# Designing a minibinder against RecA

The target is the recombinase RecA from Nitrososphaerota, possibly a single domain of it.

Target sequence: MISEILDNSGFNTLIYDDPYAKICLITSIILEFQNNTEYQKKIAYIDLDAAFTSYAKAGLIPFIEIEKIDDDIYQSQSGGLKIYLPSKDILDFIVVDLIKSMEEYSLIIFDSINSFYNLFYDKIVPSSNNSLKIGSLNQLLYFFLMLILKHTSYFNIPFLVTSMIRYKRKGVVTSNRLLNKKSSLNFYVKMKNINDLSVTILRHPKINQKNFIIKNKISSWS

Starting binder sequence: MDDPKKELDAVYAIIAKIARRMIDKVKNGDDENALTPEEIEEIVDALEELIEEYEKKAKKKKK

Here is the predicted structure of the unmutated complex.
Amino acid sequence: MISEILDNSGFNTLIYDDPYAKICLITSIILEFQNNTEYQKKIAYIDLDAAFTSYAKAGLIPFIEIEKIDDDIYQSQSGGLKIYLPSKDILDFIVVDLIKSMEEYSLIIFDSINSFYNLFYDKIVPSSNNSLKIGSLNQLLYFFLMLILKHTSYFNIPFLVTSMIRYKRKGVVTSNRLLNKKSSLNFYVKMKNINDLSVTILRHPKINQKNFIIKNKISSWS
Amino acid sequence: MDDPKKELDAVYAIIAKIARRMIDKVKNGDDENALTPEEIEEIVDALEELIEEYEKKAKKKKK
């Protein structure tokens, strides 16, 4: 089970180039956590991409039906999945709400680093030099990620962060300094075929297996 | 420090203020004195220690 490789002491970084493959793998992970009778706790999903939420609203995520319960919060019919659909104006509220309720969760998903930067794209316009605006945005991202990580570590809860692939000569990497320093698990997902996901472990402290094949549960006839 | 739940709420309020200040800096294009990942970690560690302390005290007082 893919959920068993997740670590509780650092970031679990899911790297993807195909957003559909990412959604498929996240769906499998969510369903595995929900099927664990020892952990009848909620999953929190910070959906900066808004893509998972859109799929779920369209009925395309098997066994997951969501409904709006507040201005920017959705919840699955079972109550086992809580989705924050953040805007730049409520990020402080979302983070505080999440850390206050951290003990209720078995998994936290931050989707994605790239969409976090895109949320503030129109505010990154420099007055004289493009590079100067990135510092304050990086500071905000580091604060949110680190605050969540310290709480998930305290409660022994895995923290999954997604990042779009940054193509390099030597392989799959992310450019985020915090993830590079604090990530315990790096893994990469792609579609093998319509029914199967290929998951490659890029870094793990304990597991020697480098590649997993996971059944795609999305797009099944319901 | 007579009410641990009240102190815990005060820590959450501090977190919200810090976050709001950082959001405002981004929105205003203010990149001066941005903290490093190491400085952020120090601040978060201090906040987490306070949260842990007051959560423990609040659980005791609940009895």

All structures here, and all judgments of whether binding rises, falls or holds, are computed rather than measured.

## Trial 1: Ala19→Met and Glu48→Leu

Binder Ala19, in helix 1, touches target Asp92, while Glu48, in helix 2, hydrogen-bonds to target His151. If these mutations are applied, binding is predicted to go up.

Met19 keeps Asp92 and reaches target Leu91, Val95, Leu140, Phe143 and Phe144, apparently filling hydrophobic space that alanine leaves empty. Leu48 trades the hydrogen bond for packing against target Lys150 and His151. Either may contribute, and both enter the parent sequence, the best design so far, on which the next trial builds.

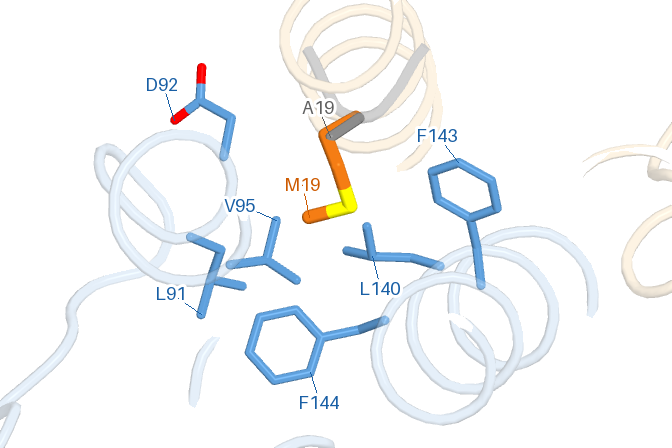
Ala19→Met beside target Leu91, Val95, Leu140, Phe143 and Phe144, with the old side chain gray, the new one orange and target residues blue. Here and below, any dashes link polar atoms that lie close in one sampled model; the discussion ignores those that don't recur across predictions.

## Trial 2: Tyr12→Arg and Met22→Leu

In helix 1, Tyr12 rests on target Val96, Ile99 and Lys100, and Met22 on target Gln139, Leu140 and Phe143. Given these mutations, the binder will likely bind no differently.

Arg12 loses only Ile99, and Leu22, similarly hydrophobic, keeps methionine's partners. The parent sequence stands.

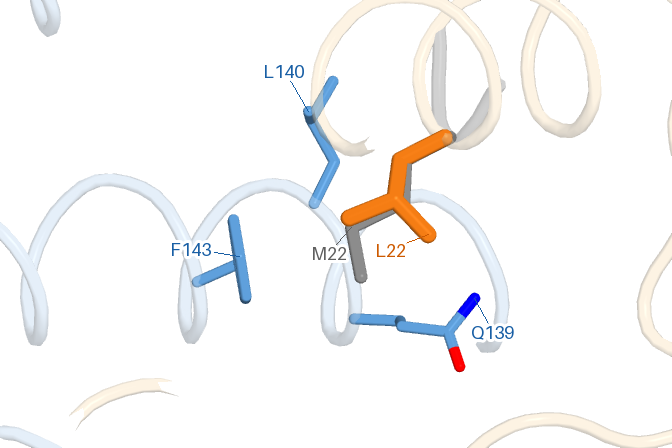
Met22→Leu with target Gln139, Leu140 and Phe143.

## Trial 3: Val26→Arg and Val44→Met

Val26, in helix 1, nestles against target Phe120, Ser136, Leu137 and Leu140. Val44, in helix 2, meets target Phe143, Met146, Leu147 and Lys150. If we introduce both mutations, we expect far looser binding.

The binder can no longer be placed reliably on the target. Arginine probably forces a charge into a nonpolar site, and methionine may crowd its surroundings. Neither is kept.

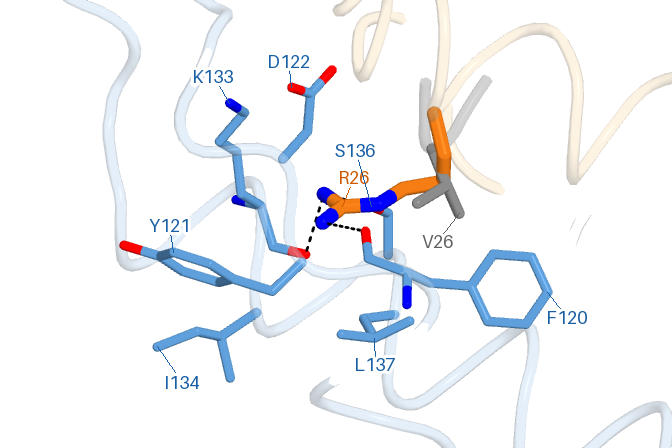
Val26→Arg near target Phe120, Ser136 and Leu137.

## Trial 4: Pro37→Met and Leu48→Met

In helix 2, Pro37 touches target Tyr142, and Leu48 lies against target Lys150 and His151. With these mutations applied, predicted binding goes up.

Met37 adds target Arg177, Leu178 and Lys181, while Met48 adds target Tyr154. Long, flexible side chains plausibly reach more surface, including the nonpolar stems of arginine and lysine. The pair shares the credit and joins the parent sequence.

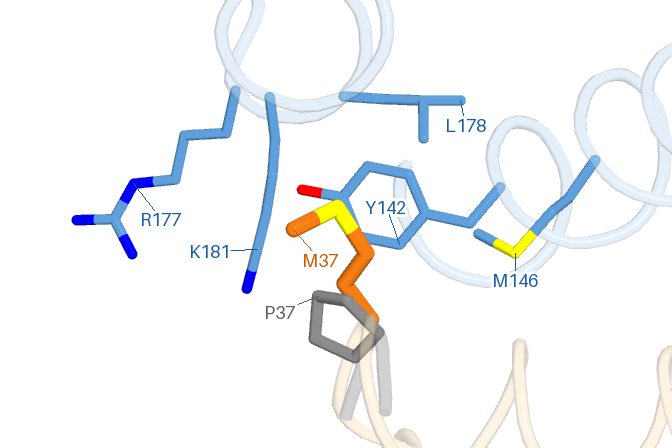
Pro37→Met with target Tyr142, Arg177, Leu178 and Lys181.

## Trial 5: Lys27→Asp and Ala34→Met

Lys27, in helix 1, forms a salt bridge with target Asp89, and Ala34, in the binder's loop, touches target Gly135. The mutated binder is predicted to bind about as well as before.

Asp27 pairs with target Lys88 instead, and Met34 adds target Ser136 and Gln139. Binder Arg20 loses its bridge to Asp89, so gains and losses may cancel. The parent sequence stays.

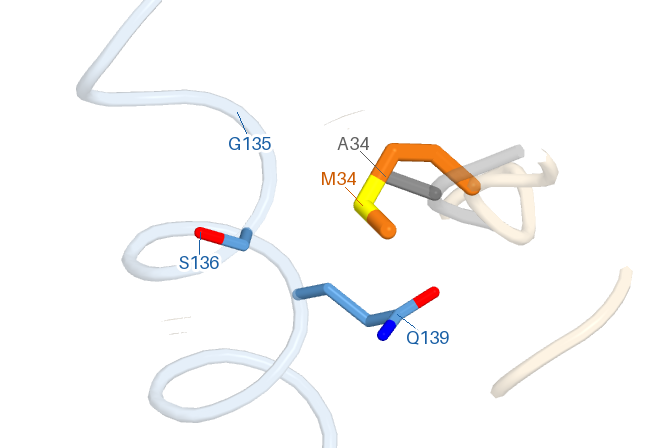
Ala34→Met with target Gly135, Ser136 and Gln139.

## Trial 6: Asp31→Glu and Ala58→Lys

Loop residue Asp31 touches target Lys133 and hydrogen-bonds to the Gly135 backbone and Ser136. Ala58, in helix 2, has no lasting target contact. On introducing these mutations, we expect steady binding.

Glu31 preserves the hydrogen bonds and Lys58 remains out of contact, which likely explains the indifference. Neither is carried forward.

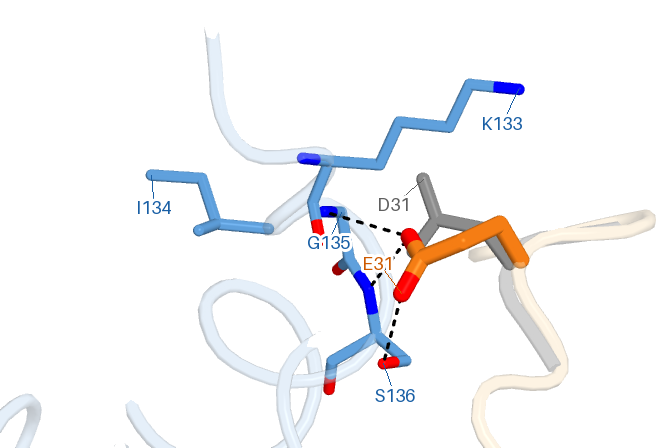
Asp31→Glu beside target Lys133, Ile134, Gly135 and Ser136.

## Trial 7: Leu8→Phe and Lys25→Val

In helix 1, Leu8 has no stable target partner, and Lys25 only grazes target Ser136 and Gln139. If these mutations are applied, modelled binding goes down.

Phe8 finds no partner either, and Val25 just brushes Ser136. The contacts do not explain the decline, though valine is a poorer helix former than lysine. Both are dropped.

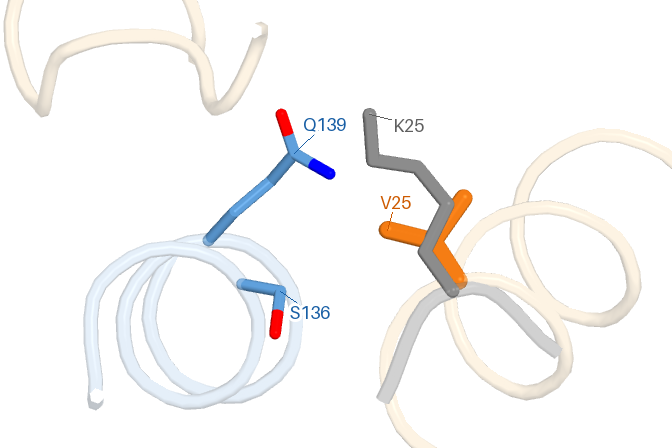
Lys25→Val near target Ser136 and Gln139.

## Trial 8: Met19→Lys and Ile40→Asp

Met19 occupies the target's hydrophobic patch around Leu91, Leu140 and Phe144. Ile40, in helix 2, contacts target Gln139, Tyr142 and Phe143. Given these mutations, the binder will likely bind far worse.

No dependable complex emerges. Each mutation puts a charge against largely nonpolar surface, where shedding water is costly, so either could be responsible. The parent sequence stands.

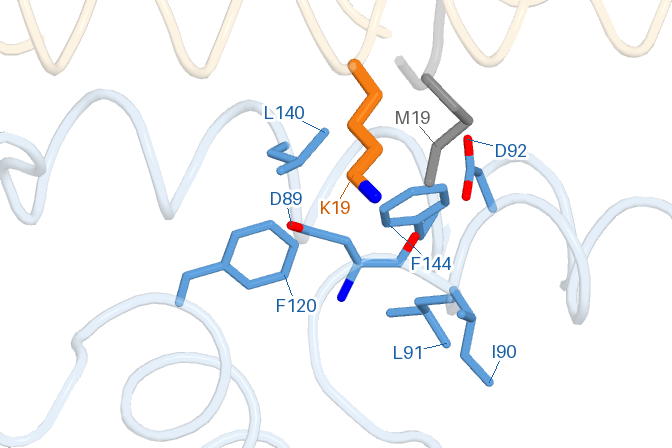
Met19→Lys near target Leu91, Asp92, Leu140 and Phe144.

## Trial 9: Glu38→Lys and Glu52→Arg

In helix 2, Glu38 forms a salt bridge with target Lys181, and Glu52 leans on target Tyr154. If we reverse both charges, the prediction is steady binding.

Lys38 loses contact, while Arg52 still meets Tyr154. The bridge seems dispensable, perhaps because water competes for such charges. Neither mutation is adopted.

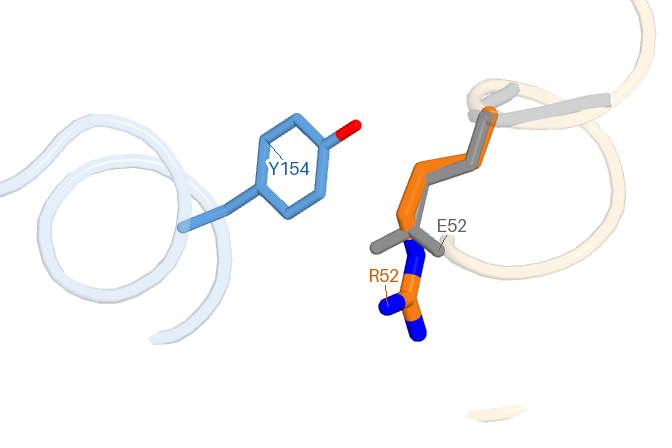
Glu52→Arg with target Tyr154.

## Trial 10: Asp31→Glu and Val44→Phe

Asp31 hydrogen-bonds to target Gly135 and Ser136, while Val44 sits against target Phe143, Met146, Leu147 and Lys150. With these mutations applied, predicted binding falls sharply.

Glu31 retains its bonds to Ser136 but not Gly135. Phe44 gains target Tyr142 and loses Lys150, and binder Ile15 slips off target Val96 and Phe143. Since Glu31 is tolerated in trial 6, the likelier cause is a ring too bulky for position 44. Both are discarded.

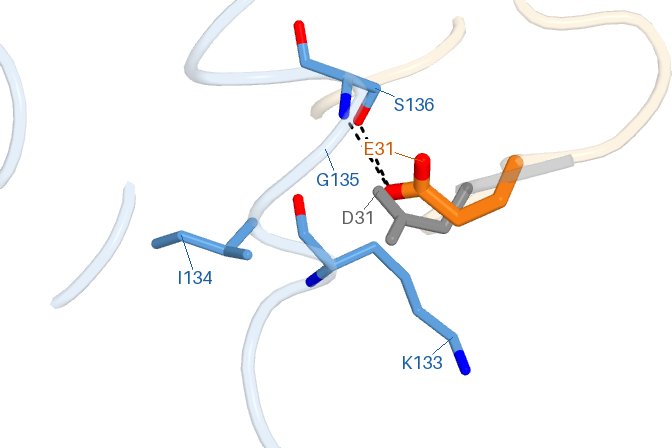
Asp31→Glu with target Lys133, Ile134, Gly135 and Ser136.

## Trial 11: Ile15→Phe and Met37→Tyr

Ile15, in helix 1, contacts target Val96, Phe143 and Leu147. Met37 spans target Tyr142, Arg177, Leu178 and Lys181. Given these mutations, the binder is expected to bind much worse.

Phe15 loses Val96, Tyr37 loses Leu178 and Lys181, and binder Met19 parts from target Leu91 and Leu140. One or both rigid rings probably disturb the fit. The parent sequence is retained.

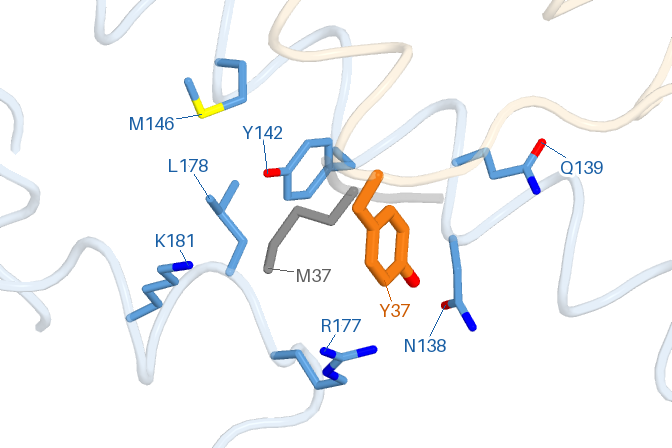
Met37→Tyr near target Tyr142, Arg177, Leu178 and Lys181.

## Trial 12: Tyr12→Lys and Met22→Ile

Tyr12 covers target Val96, Ile99 and Lys100, and Met22 meets target Gln139, Leu140 and Phe143. If we introduce these mutations, we expect looser binding.

Ile22 keeps the same partners, but Lys12 and binder Ile15 both lose Val96. Charge alone is an unlikely explanation, given the tolerance of Arg12, which keeps Val96. That lost packing may matter, or isoleucine's branching near the backbone may fit less well than leucine's shape. Neither is kept.

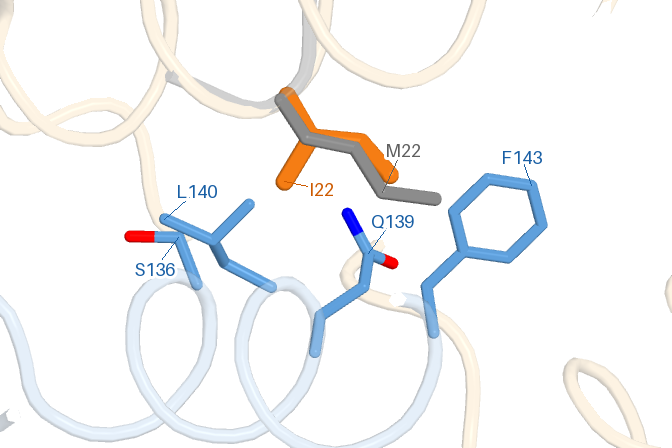
Met22→Ile with target Ser136, Gln139, Leu140 and Phe143.

## Trial 13: Tyr12→Trp and Glu55→Val

Tyr12 lies on target Val96, Ile99 and Lys100, while Glu55, in helix 2, skims target Tyr154 and Phe155. If these mutations are applied, binding is predicted to stay flat.

Trp12 keeps tyrosine's partners and Val55 makes no lasting contact, so the larger ring seems to fit without adding anything. The parent sequence stays.

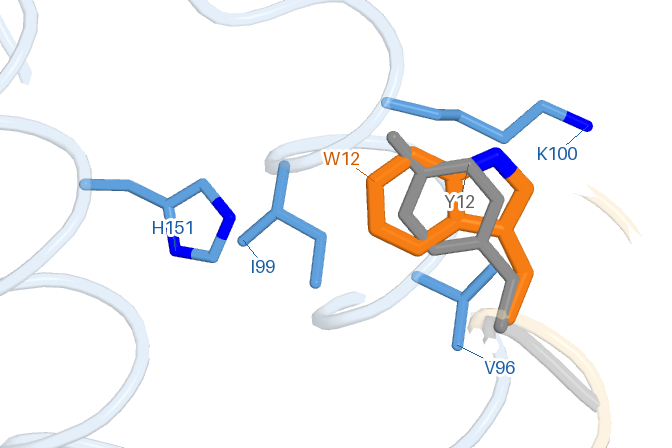
Tyr12→Trp with target Val96, Ile99, Lys100 and His151.

## Trial 14: Arg20→Tyr and Asp30→Glu

Arg20, in helix 1, forms salt bridges with target Asp89 and Asp92 and hydrogen-bonds to the Asp89 backbone. Loop residue Asp30 lightly touches target Ser136. Given these mutations, the binder will likely bind no differently.

Tyr20 merely brushes Asp92, while the Glu30 backbone hydrogen-bonds to Ser136. Either the new bond compensates or the bridges contribute little. Neither mutation is carried forward.

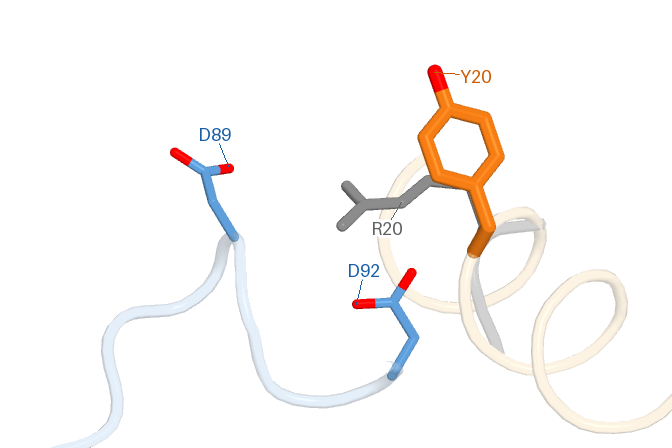
Arg20→Tyr with target Asp89 and Asp92.

## Trial 15: Arg20→Thr and Glu41→Trp

Arg20 pairs with target Asp89 and Asp92. Glu41, in helix 2, touches target Met146 and forms salt bridges with Lys150 and Lys182. If we introduce these mutations, modelled binding holds steady.

Thr20 hydrogen-bonds to Asp92, and Trp41 lies against Met146 and both lysines, so packing may substitute for charge pairing. The parent sequence stands.

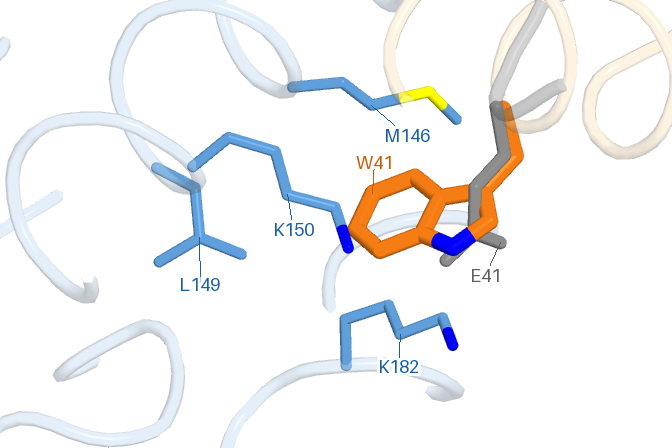
Glu41→Trp with target Met146, Leu149, Lys150 and Lys182.

## Trial 16: Arg20→Ala and Lys27→Glu

Arg20 and Lys27 both form salt bridges with target Asp89, and Arg20 also with Asp92. With these mutations applied, predicted binding stays flat.

Ala20 only grazes Asp92. Glu27 pairs with target Lys88 despite lying near the like-charged Asp89. Together with the earlier variants, this suggests that the original bridges are optional. Neither mutation is adopted.

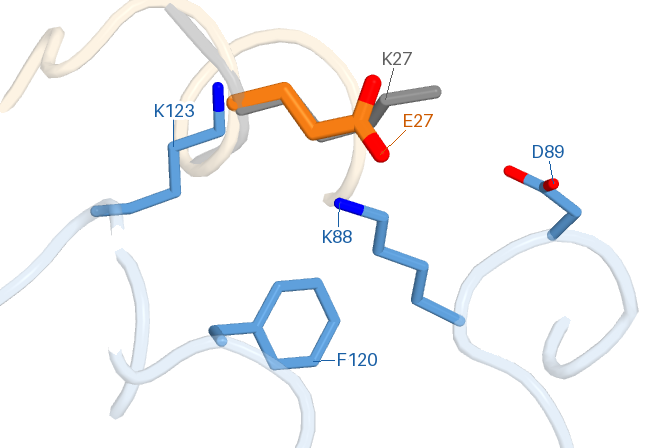
Lys27→Glu with target Lys88, Asp89, Phe120 and Lys123.

## The resulting design

The best design is that of trial 4, carrying Ala19→Met, Pro37→Met and Glu48→Met. Its interface is modelled with confidence, and it is predicted to bind better than the start.

Final binder sequence: MDDPKKELDAVYAIIAKIMRRMIDKVKNGDDENALTMEEIEEIVDALMELIEEYEKKAKKKKK

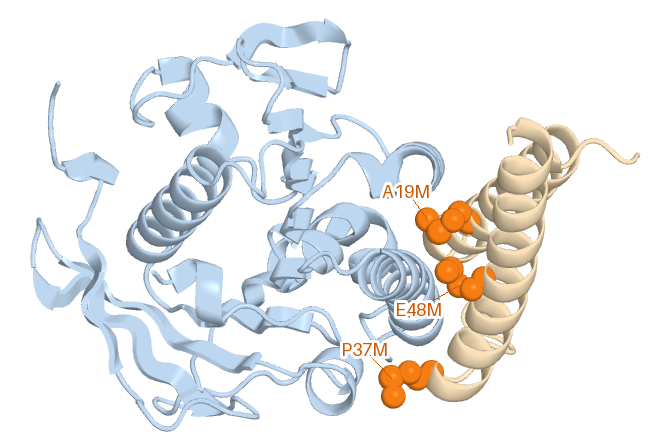
The final complex, with the target pale blue, the binder pale orange and side chains that differ from the start as orange spheres.

## What this target wants

The predictions favor closely fitted hydrophobic side chains against the target surface around Leu140, Phe143 and Leu147. On the binder, that means Ile15, Met19, methionine or leucine at 22, Val26, Ile40 and a compact Val44. Flexible methionines at 37 and 48 extend the packing toward target Leu178 and Tyr154. Position 12 accepts tyrosine, tryptophan or arginine, all of which reach target Val96, while aspartate or glutamate at 31 hydrogen-bonds to target Ser136.

The salt bridges from binder positions 20, 27, 38 and 41 appear replaceable, with no predicted gain from the replacements tried. The predictions argue most strongly against charges at 19, 26 and 40, aromatic rings at 15 and 37, and extra bulk at 44. Milder warnings apply to Lys12 with Ile22, and Phe8 with Val25. Because the mutations come in pairs, each of these preferences for an individual position remains an inference.